The target was an HD/PDEase domain-containing protein from Bacteroidota, possibly a single domain of it.

Target sequence: MYDQVFEELRVLVFDKLSKLDEHLTYHCKEHTTDVLTQSEQIAKREGVTDKHQLHLLKVAALYHDSGFLNTYKDHETYSCSLFLMDADRFGFSKEDKEQITSLIMATKIPQQPHNLLEQIICDADLDYLGRDDFYKIGETLRKEFLHYSIVNSDEEWETLQIKFLQNHHYHTISSQQLREPIKHQYLLQLG

Starting minibinder sequence: FIFLDDDDDDDDIDLDKYNDDDLTKNLKAFARVLKKKAGFSDEFTKKIVKRALKSYLSGIYFIF

Predicted complex (target, then binder):
Amino acid sequence: MYDQVFEELRVLVFDKLSKLDEHLTYHCKEHTTDVLTQSEQIAKREGVTDKHQLHLLKVAALYHDSGFLNTYKDHETYSCSLFLMDADRFGFSKEDKEQITSLIMATKIPQQPHNLLEQIICDADLDYLGRDDFYKIGETLRKEFLHYSIVNSDEEWETLQIKFLQNHHYHTISSQQLREPIKHQYLLQLG
Amino acid sequence: FIFLDDDDDDDDIDLDKYNDDDLTKNLKAFARVLKKKAGFSDEFTKKIVKRALKSYLSGIYFIF
């Protein structure tokens, strides 16, 4: 049953995520929880009802940032490797493993999703850009970027944030309708 | 909204061409996991590695 397999994976992965560097203030287990929640909600809005597809999507969301246990740069490749190391114990077919690997890789910036499930996980990963908690979540990313020297000043952070918002577009129709207007308001406030 | 790229057709990837030892080691290790651990075809492995490489190079561009 998909639910039992997912719950076993969730316990396994969240135990690992509890060991993430404390300075990963954005890429933390709360972010993984958010992406899981939003993947299900966006899938629902997009009319995805197939339980197998939803299961693959949830497993990909669960693992997508697990590579931060090993590396900041290229964490998505490590996330795929961590999933694939666990996958045989949980009965994933070769096709399931291919789809989950593709879903995880789709979250890598710049996002170029190839199908609806990839669009959904990409939109879930950046759902906060169009939400009430944009500034709260953004503050956690600013702190993380300063700590890991992705940016070296608040001015660099502000420039990067504006450029990212300018170039980002939600992929699913439902996220475009629900989130783009609010994201655009934040872009105007920042510029 | 811009659809920038579909994946390229089946070209062999020569990672040593990029003259970046860390990139080469990481992607070779990743490809080994895809082929040896997961049993993925050469075709699928090439597609995933190309996706990782393209995003890596694009990520550098967008950061700068």

Every structure and binding effect described here was predicted by computation, not measured.

The first variant changed the binder's L to A at position 4 and R to M at position 51, and it underperformed the starting design in silico. Loop position 4 made no lasting contact either way. In helix 2, R51 had touched target A106 and H114, hydrogen-bonded to the Q112 backbone and formed a salt bridge with E118. Methionine touched only target M105, so losing those polar links was the likelier cause.

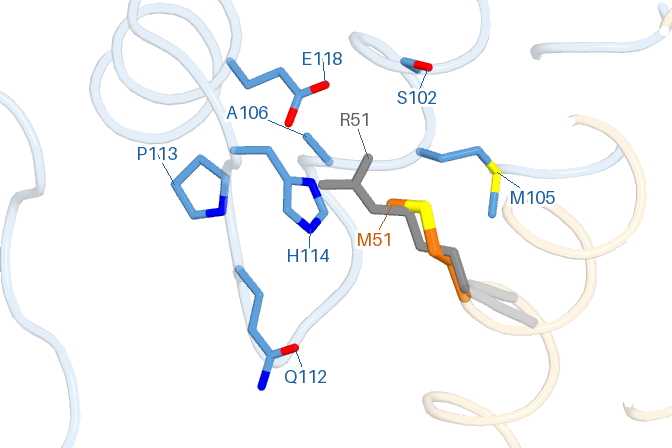
R to M at position 51 near target M105, Q112 and E118, with the old side chain gray, the new orange and the target blue. Throughout, dashed lines are the polar contacts of just the one model drawn; the discussion ignores those that don't recur across predictions.

With A to I at position 52 and I to Y at position 60, the modelled interaction got stronger. In helix 2, isoleucine settled against target T77, M105 and K108, which alanine had only grazed. Loop position 60, previously unengaged, now met target I109, P110 and F164. Either added surface could have outweighed the loss of binder K37's salt bridge to target D88. This became the running best.

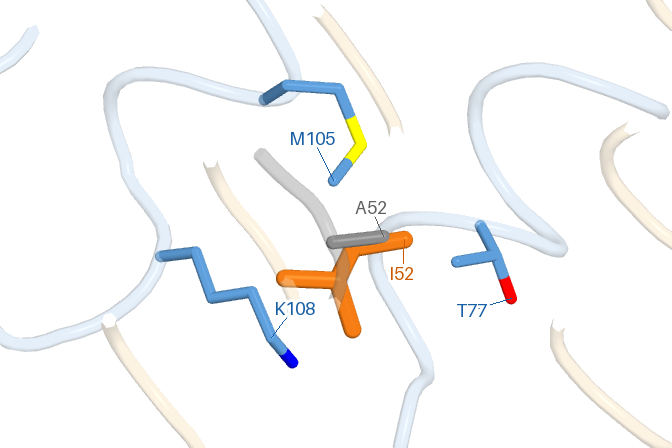
A to I at position 52, with target T77, M105 and K108.

Combining L to V at position 34 with F to E at position 64 underperformed badly in silico, leaving no reliable placement for the binder. L34, in helix 1, had only brushed target L84 and T101. The terminal F64 had rested against target I109, F145 and F164, a hydrophobic patch probably ill suited to a charge, though either substitution could have been responsible.

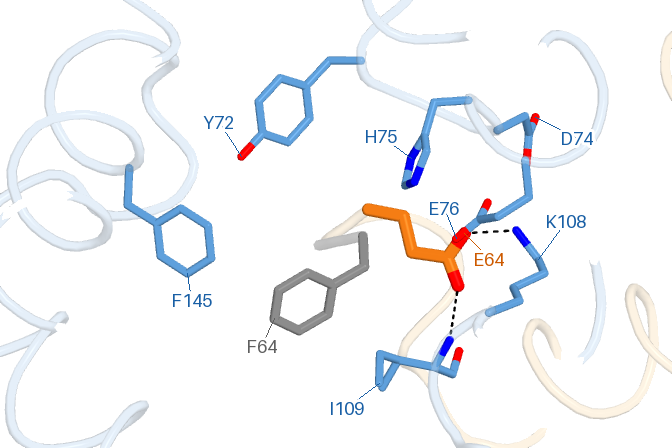
F to E at position 64, with target H75, I109 and F145.

A to L at position 38 made the modelled interaction much weaker. The helix 1 alanine had sat against target L84, and with leucine the complex could not be modelled with confidence. A bulky hydrophobic group may have fitted poorly there.

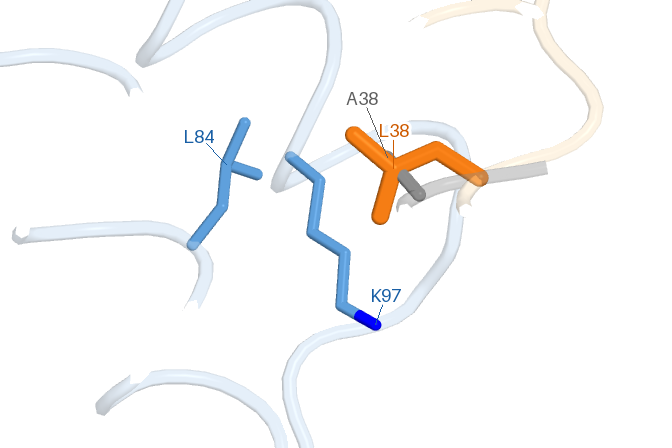
A to L at position 38, with target L84 and K97.

L to N at position 34, on its own, fell far short of the running best in silico. Asparagine hydrogen-bonded to target S81 and touched L84, but binder F30 lost its hold on target T77, C80 and M105. New polar contacts with target K73 and D74 did not compensate. Leucine may have mattered for positioning helix 1.

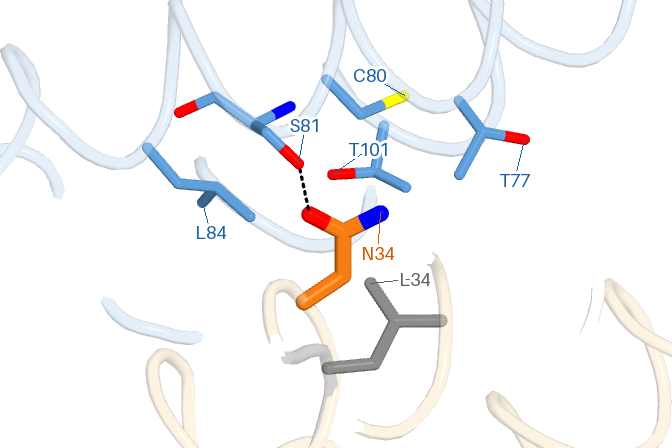
L to N at position 34, with target S81 and L84.

The next variant paired Y to R at position 60 with F to L at position 64, and the modelled interaction weakened sharply. Arginine gave up tyrosine's contacts with target I109, P110 and F164. Leucine kept the hydrophobic partners of F64 and added target L141, but lost the backbone hydrogen bond to H75. The cost of removing each ring could not be separated.

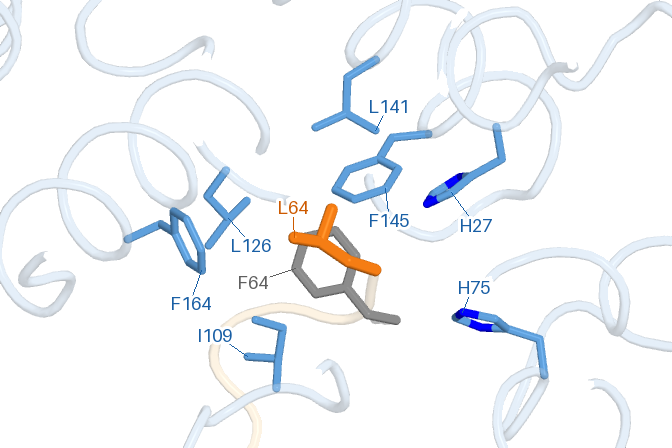
F to L at position 64, with target I109, L141, F145 and F164.

F to Y at position 40 underperformed by a wide margin in silico and yielded no trustworthy complex. In the loop between the helices, F40 had nestled among target L84, K94, K97, E98 and T101. That one added hydroxyl did so much suggested a snug site with little tolerance for polarity.

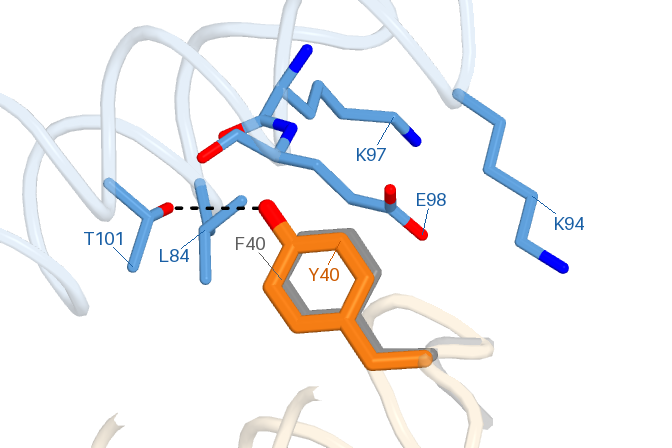
F to Y at position 40, with target L84, K94, K97, E98 and T101.

I to Q at position 48 strengthened the modelled interaction. This helix 2 residue kept target M105 and let go of T101. Meanwhile binder F44 reached target S102, binder R51 hydrogen-bonded to that serine, and binder K54 met target P110, although binder Y61 lost a hydrogen bond to target D74. Unbranched glutamine may have let the helix seat better, and it was carried forward.

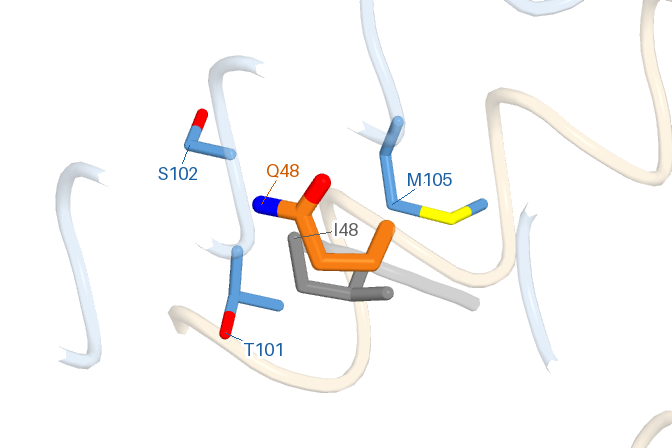
I to Q at position 48, with target T101, S102 and M105.

R to T at position 51, together with F to Y at position 64, greatly underperformed in silico, and the binder's placement became uncertain. Threonine was probably too short to replace arginine's links to target S102, Q112, H114 and E118, while tyrosine brought a hydroxyl to a hydrophobic patch. Either could have done the damage.

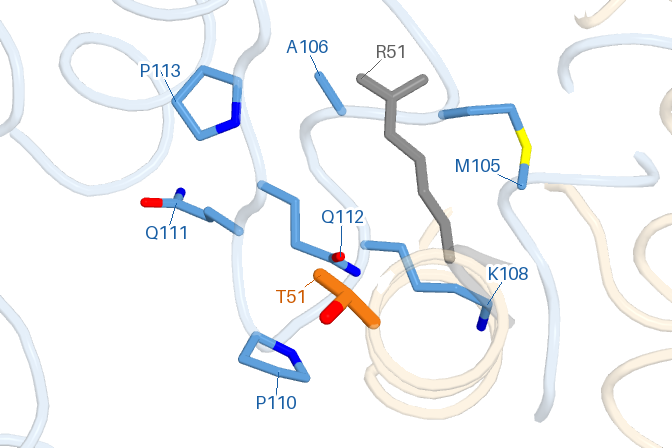
R to T at position 51, laid onto the earlier design's pose, with target M105, A106 and Q112.

K to I at position 54 left the modelled interaction essentially unchanged and was not kept. Both side chains reached from helix 2 to target P110 and Q112, suggesting that this contact needed no charge.

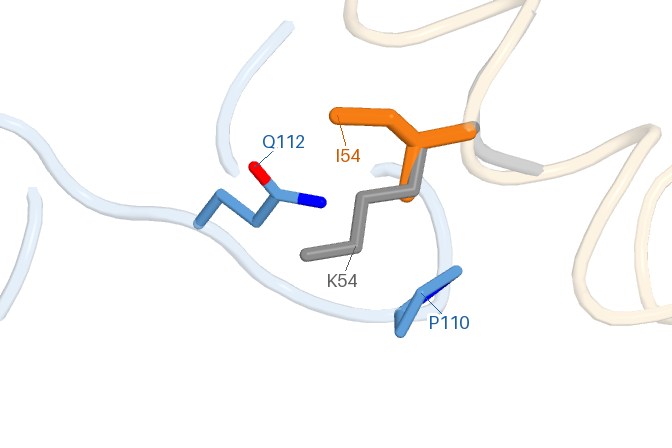
K to I at position 54, with target P110 and Q112.

A variant with L to I at position 34 and F to I at position 64 had a far weaker modelled interaction. I34 made no consistent contact, and I64 retained target I109 and bonded to H75 through the backbone but lost F145 and F164. Binder F30, A38 and F40 also shed contacts, so the damage appeared to span both ends of the interface.

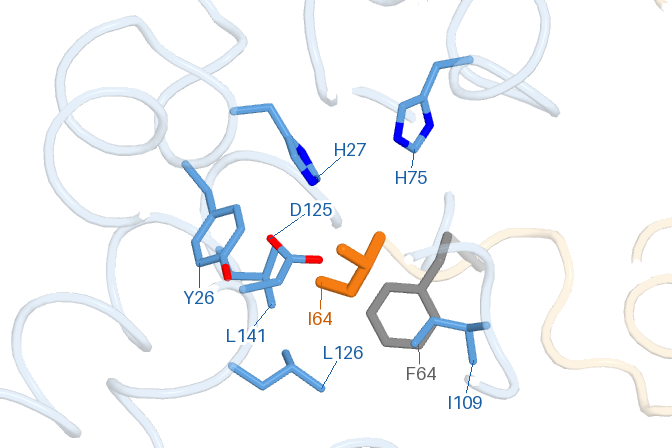
F to I at position 64, the old binder laid onto the new pose, with target H75, I109 and L141.

L to I at position 27 plus A to N at position 38 outperformed the running best in silico and replaced it. Position 27, in helix 1, stayed off the target, N38 touched target L84 as alanine had, and binder F40 lost target T101. The contacts did not explain the gain or show which substitution supplied it.

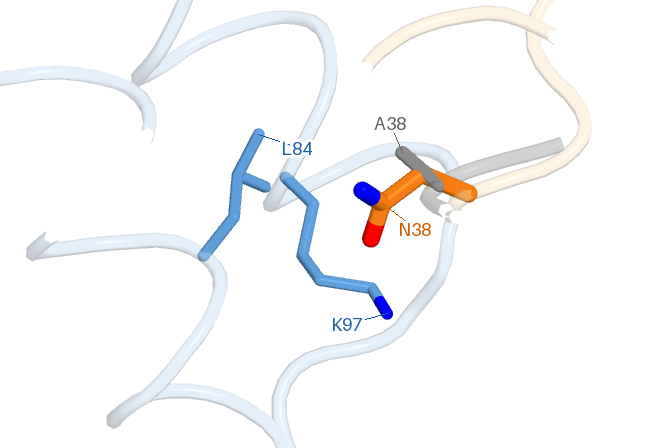
A to N at position 38, with target L84 and K97.

After F to M at position 44, the modelled interaction was much weaker, with no dependable binding arrangement. The helix 2 ring had lain across target E98, T101 and S102, and flexible methionine presumably could not reproduce its broad, flat face.

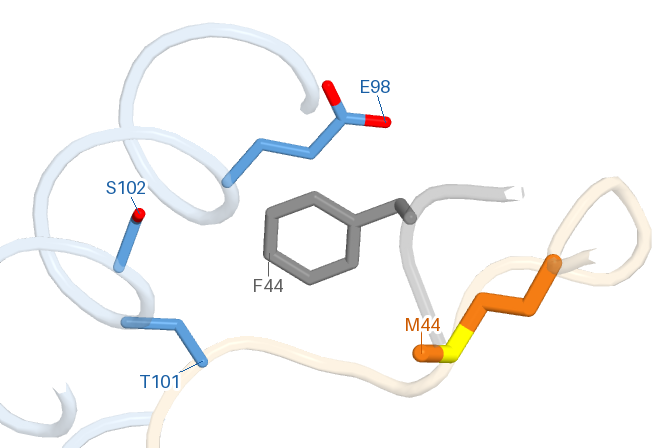
F to M at position 44, laid onto the earlier design's pose, with target E98, T101 and S102.

F to N at position 40 underperformed heavily in silico, producing no convincing complex. The small amide replaced a ring that had touched target L84, K94, K97 and E98. Taken with tyrosine's result, this implied that the site preferred a wholly nonpolar group, probably lying along the carbon stems of those charged residues.

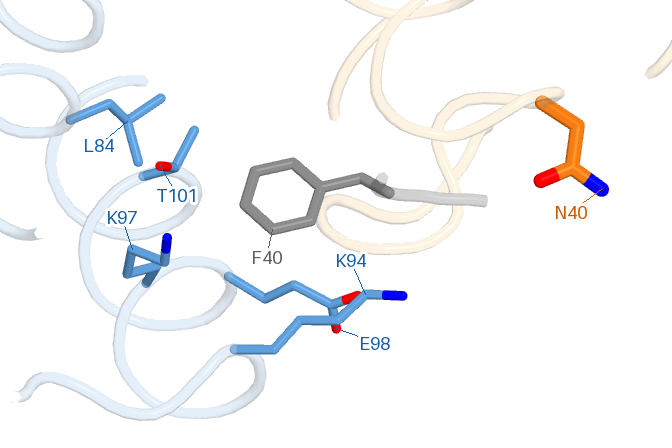
F to N at position 40, laid onto the earlier design's pose, with target L84, K94, K97 and E98.

Substituting N to D at position 38 and I to V at position 52 weakened the modelled interaction. Aspartate kept target L84 and gained a salt bridge to K97, but sat near the like-charged D88. Valine retained target K108 while losing T77 and M105. Repulsion, reduced packing or both may have outweighed the new ion pair.

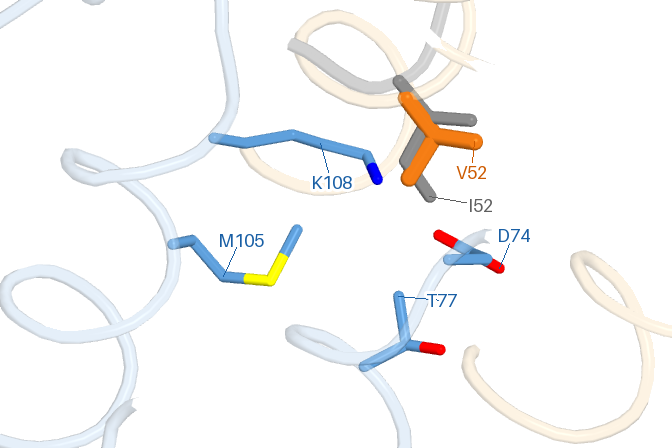
I to V at position 52, with target T77, M105 and K108.

G to A at position 39 performed about as well as the running best in silico, and glycine stayed. This loop residue hydrogen-bonded to target K94 through the backbone, which the added methyl evidently left undisturbed.

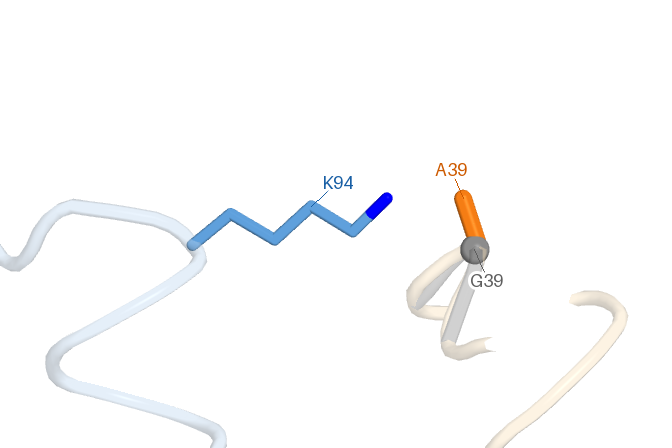
G to A at position 39, with target K94.

When I to K at position 52 accompanied F to V at position 64, the modelled interaction became far weaker and no credible pose emerged. Lysine would have placed a positive charge by target M105 and K108, and valine offered much less surface to target I109, F145 and F164. Neither effect was isolated.

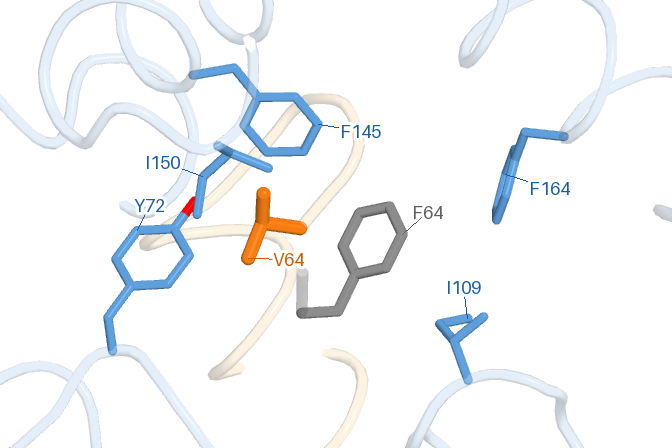
F to V at position 64, laid onto the earlier design's pose, with target I109, F145 and F164.

The best design overall carried I27, N38, Q48, I52 and Y60. It far outperformed the starting design in silico, with a confidently predicted interface.

Final sequence: FIFLDDDDDDDDIDLDKYNDDDLTKNIKAFARVLKKKNGFSDEFTKKQVKRILKSYLSGYYFIF

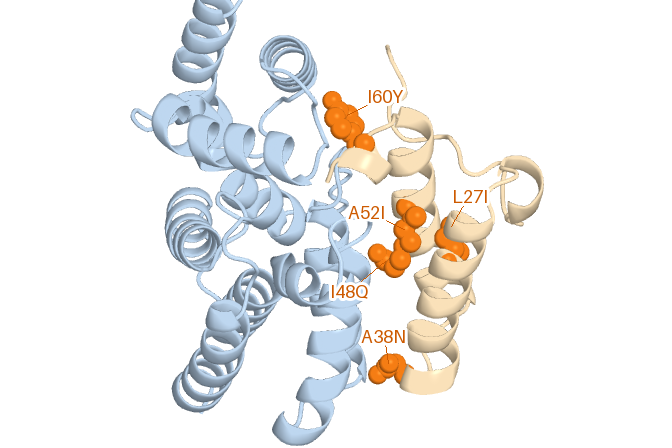
The whole final complex, target pale blue and binder pale orange, with side chains that differ from the start as orange spheres.

For this target, the predictions favored aromatic anchors with a polar network between them. Binder F40, against target L84 and K94, and F44, over target E98, T101 and S102, each proved sensitive to a single substitution, as did L34 despite its slight contact. Binder F30, never varied, covered target T77, C80 and M105. At the other end, binder Y60, I63 and F64 shared the hydrophobic surface of target I109, F145, I150, L160 and F164. Every variant replacing F64 fared much worse, though always with a second substitution present.

In helix 2, the predictions favored glutamine at position 48 and, on evidence from paired substitutions, arginine at 51 to reach target E118 and isoleucine at 52 against target M105. Position 38 did best with the neutral amide of asparagine, also introduced in a pair, while positions 39 and 54 tolerated the alternatives tried. The computed outcomes argued against polar groups at position 40, leucine at 38, losing the ring at 44, and accepting a new hydrogen bond or salt bridge at the expense of hydrophobic packing.